An arginine on one strand of the target sat between an aspartate, a tyrosine and a tryptophan of the starting antibody Fv, in a site rich in arginines and acidic residues. The target was an alpha fucosidase A-like C-terminal domain-containing protein from Microbacteriaceae, possibly just one domain of it. All structures and binding outcomes here were computed predictions, and none was measured in an assay.

Target: MLLGSDDETLTVLPALPSVWARGAVTGLRARGGLVVDRLEWSPGRASLTVRRVPGAEWLVPADGTRLRTPRDAVPRVDGREVSGGLAIGTEPVRVDVEWRD

Starting Fv: VH: EVQLQESGPSLVKPSQTLSLTCSVTGDSVSNYVNSWIRKFPGNKLEYMGYISSSGRTDYHPSLKSRISITRDTSKNQYYLQLNSVTTEDTATYYCASGGPQVWGAGTTVTVSS VL: DIVLTQSPATLSVTPGDSVSLSCRASQSVSNSLHWYQQKSHESPRLLIKYVSYSLSGIPSRFSGSGSGTDFTLSINSVETEDFGMYFCQQDYNFLWTFGGGTKLEIK

Backbone model:
């Protein structure tokens, strides 16, 4: 599948079929009121825009949301690595991930 | 606070290669997505491409055959090379970092014989 | 390519007027639409990200609205320091594009 989630974790592209080398999906939902407005991928990279729906701010995990990524690649916001959980509020945040195939 | 400064020639002849340098201070070049953006006469902005913090590049399709963006982390710089320039490449060239949020001052390049 | 069309190309106003600048996308960009200001002889400055989220230090007279394909930057009571170029930009896909710009000038 393209997205997995639990209370504290968002898993990006956990089971991407090899024949889907590039693609995009919109409007994915995850636990805790998270919405991924867009997830786009191509060989060795993915980008997602994620936010929390209004009214779900109380569901923010204490240590933020941990992203699990292909090949355990460290996700980046504005080019900077996220070393722990990402605090995702109602303002969208764009997350970029790059890995080697 | 990261700061960017473009440098390079202000005049390039047609068919030559335009080479520009972006010098980064205040933080490491490898901490950012670093891009080149140009503004044509008439105020049109074109996103030319970027080099990511991991060194991956992606380019505007119209430029892909003649553009190269590289970096040198030891000098804290990244570079633009644009091959086979024409008068249509006359523009102000900006380096930029982030989404982009931080921009250099820009350098005007004229392509003329 | 996602084309962003800004209108009008030029907007001539007197300080104190309130104005709206339009950006229309050739396909939906959801909320991945951002606004930049560029004054004469300066580099572009990010004003608003994700349609309506102003960066720190941006005067409250600037606001953004819209979704999908139609977006608006509003400036309530234009001040003399606001004259210059305004650009929208999308990062919805990997090919980031800018609009053609609106020049805000003194009448």
């Amino acid at each position: 599948m393209l997205l997995g989630s639990d209370d504290e974790t968002l898993t990006v592209l956990p089971a991407l079929p090899s024949v889907w080398a590039r693609g995009a999906v919109t409007g994915l939902r995850a636990r805790g009121g998270l919405v991924v407005d867009r997830l786009e991928w191509s060989p060795g990279r993915a980008s997602l825009t994620v936010r929390r729906v209004p009214g779900a701010e109380w569901l923010v995990p204490a240590d933020g949301t941990r992203l699990r990524t292909p090949r355990d690649a460290v996700p980046r916001v504005d080019g900077r690595e996220v070393s722990g959980g990402l605090a995702i509020g109602t303002e969208p945040v764009r997350v970029d991930v790059e890995w080697r195939d | 606070e990261v700061q960017l400064q473009e440098s390079g020639p202000s005049l390039v002849k047609p068919s030559q290669t335009l080479s520009l340098t972006c010098s980064v201070t205040g933080d490491s070049v490898s901490n950012y997505v670093n891009s080149w953006i140009r503004k044509f006469p008439g105020n049109k902005l074109e996103y030319m491409g970027y080099i990511s913090s991991s060194g991956r590049t992606d380019y505007h399709p119209s430029l892909k055959s003649r553009i190269s963006i590289t970096r040198d982390t030891s000098k804290n710089q990244y570079y633009l090379q644009l091959n086979s320039v024409t008068t249509e490449d006359t523009a102000t060239y900006y380096c930029a970092s982030g989404g982009p949020q931080v921009w250099g001052a820009g350098t005007t390049v004229t392509v003329s014989s | 390519d996602i084309v962003l069309t800004q209108s009008p190309a030029t907007l001539s106003v007197t300080p104190g007027d309130s104005v709206s600048l339009s950006c229309r996308a050739s396909q939906s960009v959801s909320n991945s639409l951002h606004w930049y200001q560029q004054k004469s002889h300066e580099s572009p400055r990010l004003l608003i990200k994700y349609v309506s989220y102003s960066l720190s230090g941006i005067p409250s007279r600037f606001s953004g609205s819209g979704s999908g394909t139609d977006f608006t930057l509003s400036i309530n009571s234009v001040e003399t320091e606001d004259f210059g170029m305004y650009f929208c930009q999308q990062d919805y896909n990997f090919l980031w594009t800018f609009g053609g710009g609106t020049k805000l000038e003194i009448k």

Numbering runs sequentially along each chain, without an antibody scheme. Binder residues carry VH or VL, and the others, such as that arginine, R94, belong to the target. Each step was compared with the template, the best design up to that point.

## Step 1: VH R56→Y

With VH R56→Y, in CDR-H2, the predicted hold on the target was stronger. The arginine had hydrogen-bonded to the P43 backbone but put a positive charge beside R45. Tyrosine gave up that bond and still lay against R45 and E98, probably relieving the repulsion. Nearby, VH S52, S53 and S54 lost hydrogen bonds, while VH Y50 gained one to E98 and VH V33 settled against R76 and G79. This variant became the template.

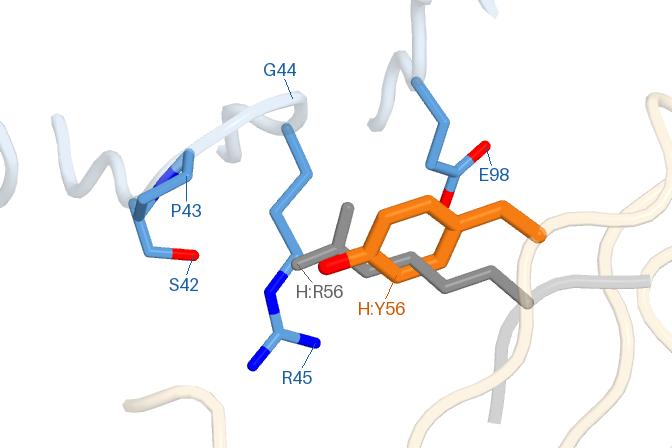
VH R56→Y near P43, R45 and E98, with the old side chain gray, the new one orange and target residues blue. Each close-up shows one of several predicted models, with close polar atoms joined by dashes; the text follows the consensus of the predictions, so the two can differ.

## Step 2: VL Y92→V

VL Y92→V, in CDR-L3, strongly disfavored complex formation in the model. Valine kept the backbone hydrogen bond and side-chain contact with R38, but VL F94 lost its bond to E40, and VH Y50 and VH D58 lost contacts with R45. The ring may have helped seat the wider interface. The mutation was dropped.

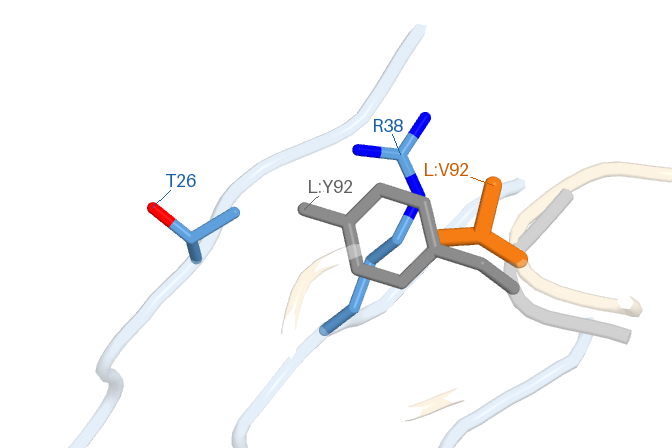
VL Y92→V beside T26 and R38.

## Step 3: VL Y53→F

VL Y53→F, in CDR-L2, was expected to leave the complex about as stable as before. Both rings rested on E91 and P92, so the hydroxyl seemed dispensable. The template kept its tyrosine.

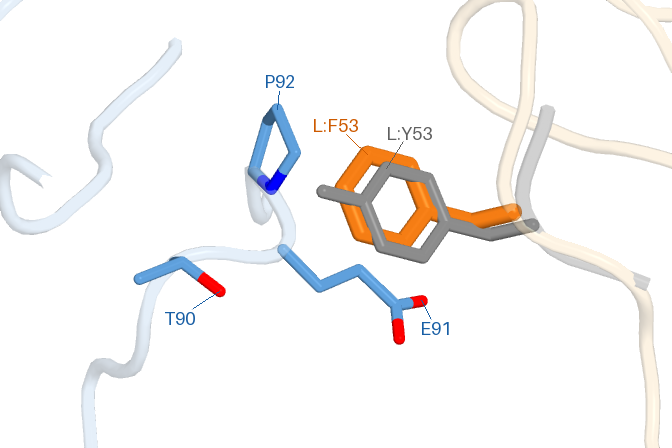
VL Y53→F beside T90, E91 and P92.

## Step 4: VH V33→S and VL N93→K

With VH V33→S in CDR-H1 and VL N93→K in CDR-L3, the predicted hold was far weaker, and the Fv could not be placed reliably. The valine had touched R76 and G79, with a backbone hydrogen bond to the latter, whereas the asparagine only grazed R38 and E40. Lost nonpolar contact or a new charge near R38 could have been responsible. Neither mutation was kept.

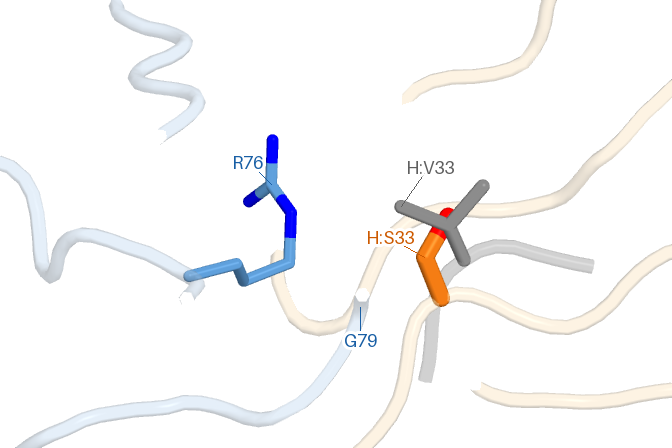
VH V33→S beside R76 and G79.

## Step 5: VL Y53→M

VL Y53→M was predicted to disfavor complex formation heavily, leaving the binding geometry uncertain. Since phenylalanine had been tolerated, E91 and P92 apparently needed a flat ring, which a flexible hydrophobic chain could not replace. The tyrosine stayed.

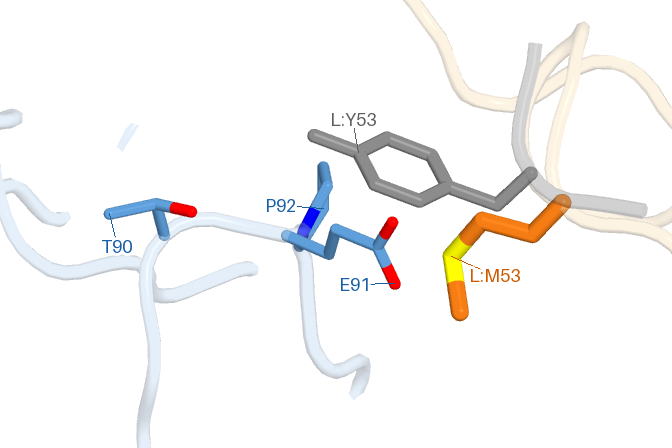
VL Y53→M beside T90, E91 and P92.

## Step 6: VL Y50→R

VL Y50→R, in CDR-L2, was expected to weaken the complex greatly, and no dependable arrangement emerged. The tyrosine had covered P92 and V93 and hydrogen-bonded to the R94 backbone. Arginine probably fitted that nonpolar patch poorly while bringing like charge toward R94. It was discarded.

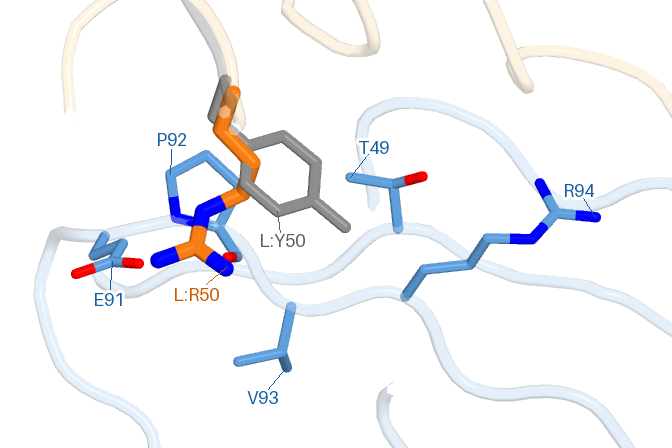
VL Y50→R, laid onto the earlier design's pose, near P92, V93 and R94.

## Step 7: VL W96→Y

In the VL W96→Y variant, altered in CDR-L3, the computed hold was weaker. Tyrosine still touched R94 and even added a hydrogen bond to it. The broader indole was presumably worth more against the arginine than that bond, and the template retained it.

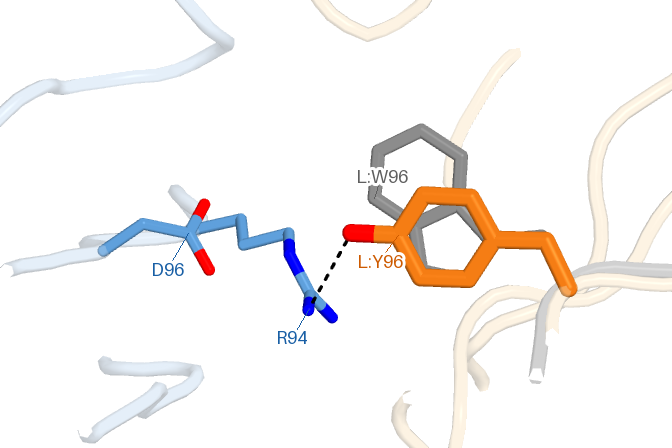
VL W96→Y beside the target's R94 and D96.

## Step 8: VL D91→A

VL D91→A, also in CDR-L3, sharply disfavored the modelled complex, which had no trustworthy pose. The aspartate had lain against R94 and formed a salt bridge with it. Alanine likely left that charge without its partner, and was not kept.

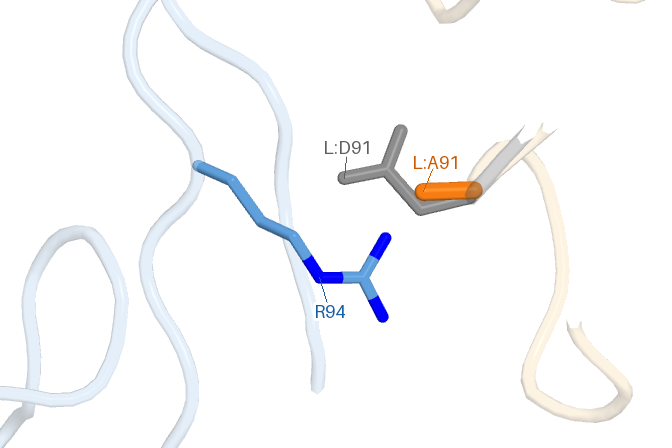
VL D91→A beside R94.

## Step 9: VH S30→R and VL Y92→L

VH S30→R in CDR-H1, together with VL Y92→L, was expected to weaken the complex severely, and the Fv's position became uncertain. The serine had only brushed E81, while the tyrosine had lain along R38. Losing that ring again was a plausible cause, though the new arginine could not be excluded. Both were dropped.

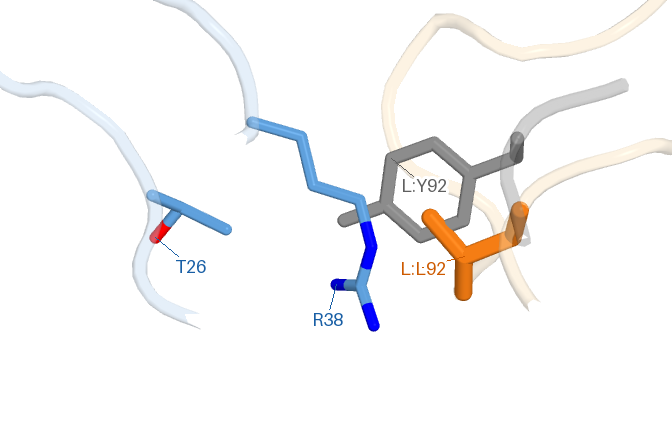
VL Y92→L beside T26 and R38.

## Step 10: VH D58→P

With VH D58→P, in CDR-H2, the predicted hold was far weaker, with no reliable placement. Proline removed the salt bridge to R45 and may also have distorted the local backbone. The aspartate stayed.

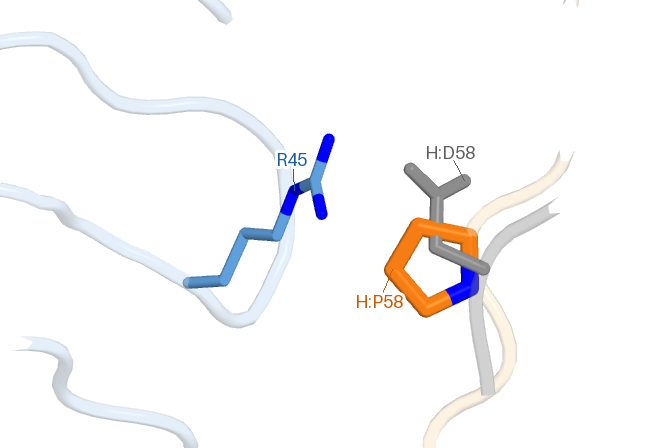
VH D58→P beside R45.

## Step 11: VL F94→W

VL F94→W, in CDR-L3, strongly disfavored complex formation in the prediction, and no convincing pose resulted. Phenylalanine had nestled among E40, W41, R45, A46 and S47, its backbone hydrogen-bonded to E40. The indole was probably too large for that space and was rejected.

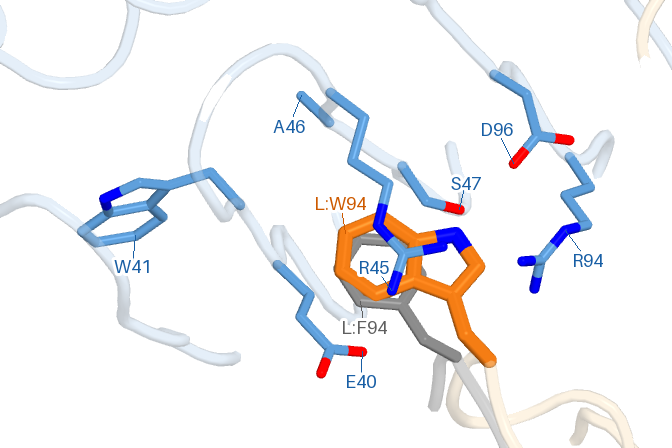
VL F94→W among E40, W41, R45, A46 and S47.

## Step 12: VL Y50→D

VL Y50→D was expected to weaken the complex greatly, again without a credible pose. With both charges now faring badly here, the likelier explanation was loss of the ring over P92 and V93, along with its hydrogen bond to the R94 backbone. The template was unchanged.

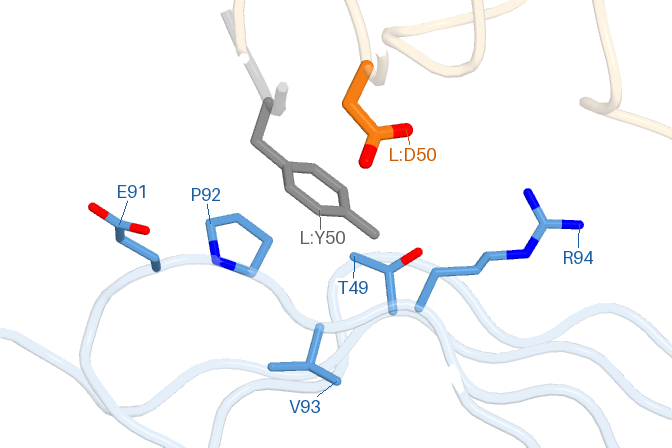
VL Y50→D near P92, V93 and R94.

## Step 13: VH G99→Q

In the VH G99→Q variant, altered in CDR-H3, the predicted hold was stronger. Glycine had met D78 through a backbone hydrogen bond. Glutamine instead laid a side chain against it, and VL Y50 gained a hydrogen bond to the same aspartate. Engaging that loop from both chains probably helped, and this became the template.

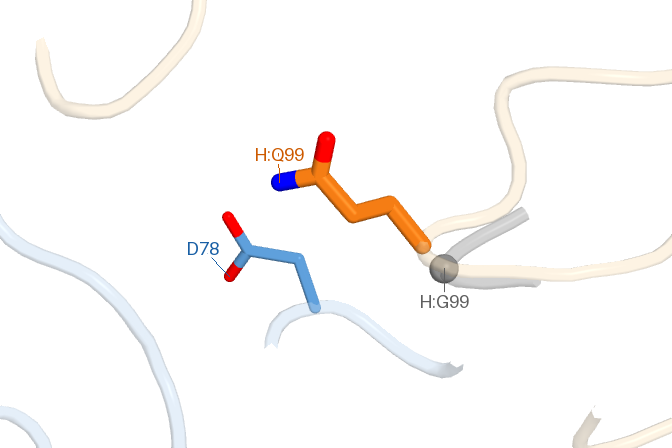
VH G99→Q beside D78.

## Step 14: VH Y32→H and VH G55→D

VH Y32→H in CDR-H1 and VH G55→D in CDR-H2 together favored the modelled complex. Histidine preserved the ring contact with R80 and added a hydrogen bond, while VH position 55 made no lasting target contact before or after. VH Y50 also closed onto R45 and E98, though VL Y92 lost a hydrogen bond to R38. The histidine offered the more visible explanation, but neither mutation was tested alone. Both entered the template.

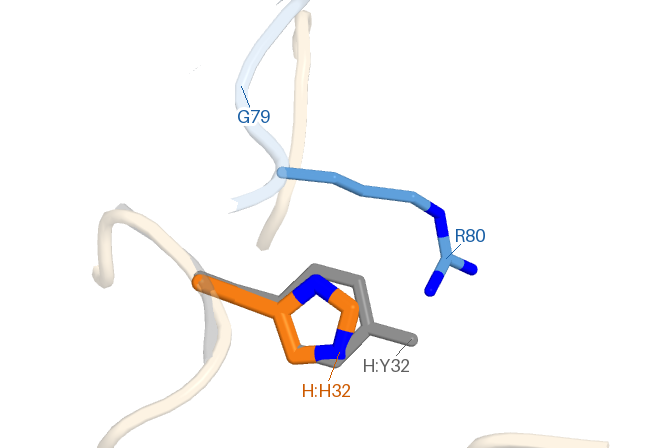
VH Y32→H beside G79 and R80.

## Step 15: VL F94→Y

VL F94→Y was expected to weaken the complex. Tyrosine added hydrogen bonding to S47 but lost contact with W41 and A46. As with tryptophan, a larger side chain seemed to fit less well than phenylalanine, which stayed.

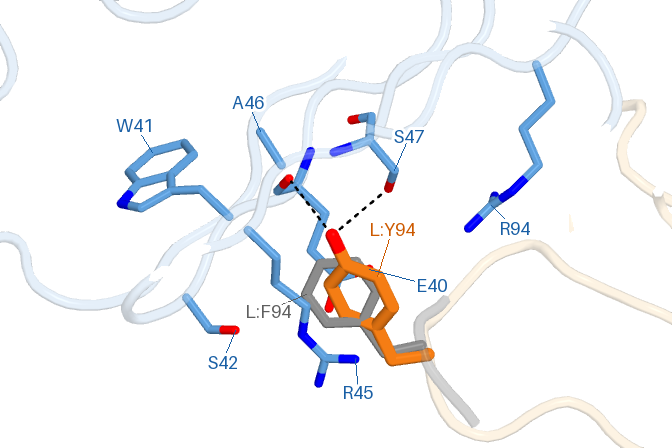
VL F94→Y among E40, W41, R45, A46 and S47.

## Step 16: VH H32→K and VL Y92→S

With VH H32→K and VL Y92→S, the computed hold was weaker. Lysine lost the hydrogen bond to R80 and scarcely reached it, and serine kept only the backbone bond to R38. VH Y50 also let go of R45 and loosened against E98. Each mutation removed a ring from an arginine, so either could have contributed. The contacts did not explain why this pair cost less than valine alone at VL 92. Neither was kept.

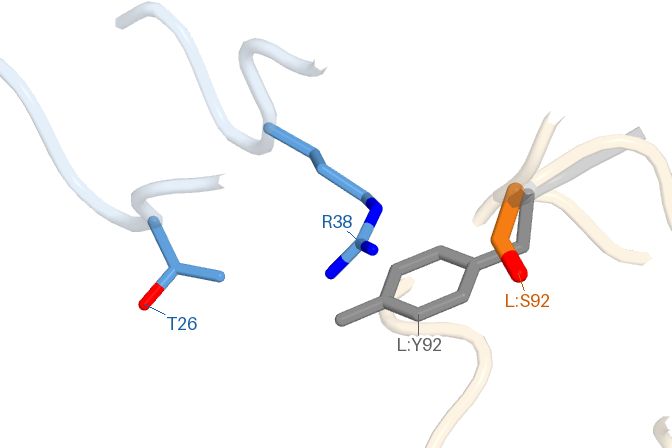
VL Y92→S beside T26 and R38.

## Step 17: VL Y50→D

VL Y50→D, now on the newer template, heavily disfavored the predicted complex and left the pose unresolved. By this point the tyrosine also hydrogen-bonded to D78, so aspartate both removed the ring and may have set one acid against another. It was dropped.

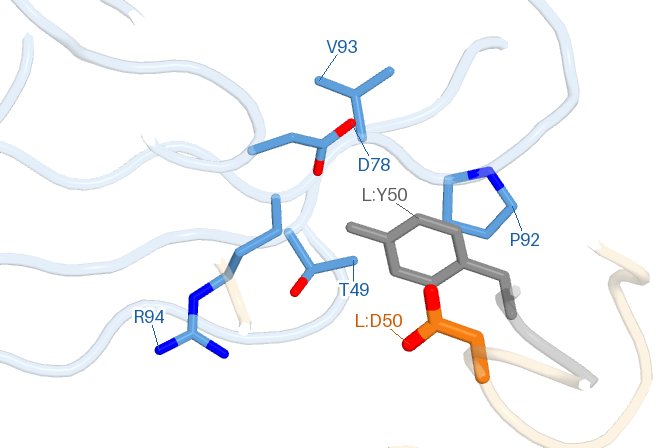
VL Y50→D near D78, P92, V93 and R94.

## Step 18: VL N31→V

VL N31→V, in CDR-L1, was expected to leave the complex essentially unchanged. A hydrogen bond to D37 gave way to nonpolar contact with P92, apparently an even trade. The template kept its asparagine.

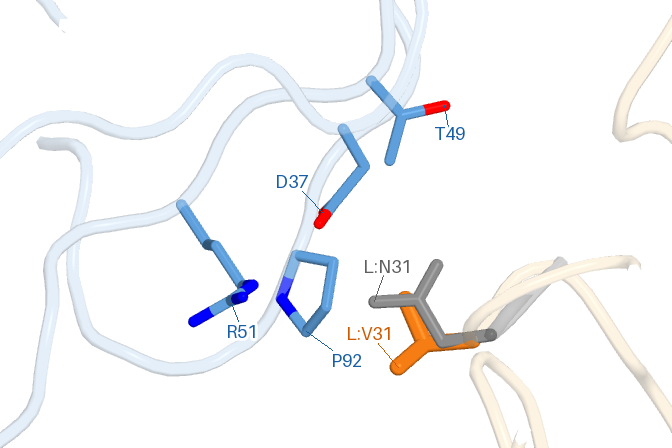
VL N31→V near D37, T49, R51 and P92.

## The final design

The best design was the template from step 14, carrying VH Y32→H, VH G55→D, VH R56→Y and VH G99→Q, with VL unaltered. It was predicted to bind far better than the starting Fv, and its interface was modelled with confidence.

Final Fv: VH: EVQLQESGPSLVKPSQTLSLTCSVTGDSVSNHVNSWIRKFPGNKLEYMGYISSSDYTDYHPSLKSRISITRDTSKNQYYLQLNSVTTEDTATYYCASGQPQVWGAGTTVTVSS VL: DIVLTQSPATLSVTPGDSVSLSCRASQSVSNSLHWYQQKSHESPRLLIKYVSYSLSGIPSRFSGSGSGTDFTLSINSVETEDFGMYFCQQDYNFLWTFGGGTKLEIK

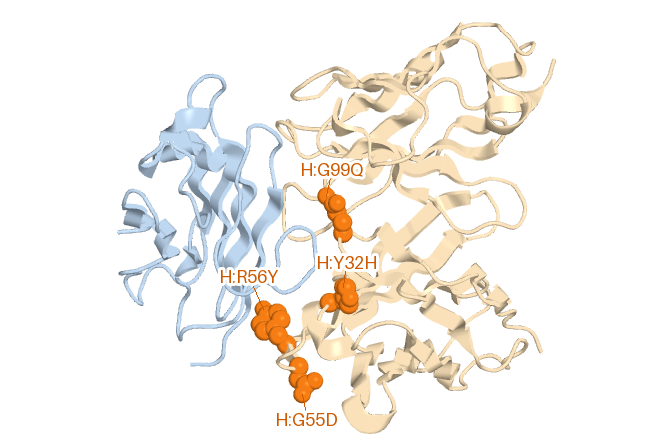
The whole final complex, with the target pale blue, the binder pale orange and side chains that differ from the start as orange spheres.

## What the target wanted

The predictions favored meeting the target's arginines with acids and rings. R94 called for VL D91 and the broad indole of VL W96. R45 suited VH D58 and the neutral ring of VH Y56, and R38 did best with tyrosine at VL 92. R80 was met by VH D27 and VH H32, although the histidine's benefit was seen only alongside VH D55.

Elsewhere, the models favored tyrosine at VL 50 over P92 and V93, tyrosine or phenylalanine at VL 53, phenylalanine at VL 94, and glutamine at VH 99 against D78. VL 31 accepted asparagine or valine.

They disfavored positive charge at VH 56, either charge at VL 50, anything larger at VL 94, removal of the acids at VL 91 and VH 58, and non-aromatic replacements at VL 53 and VL 92. At VL 94 and VL 96, an extra hydrogen bond did not make up for changing the ring.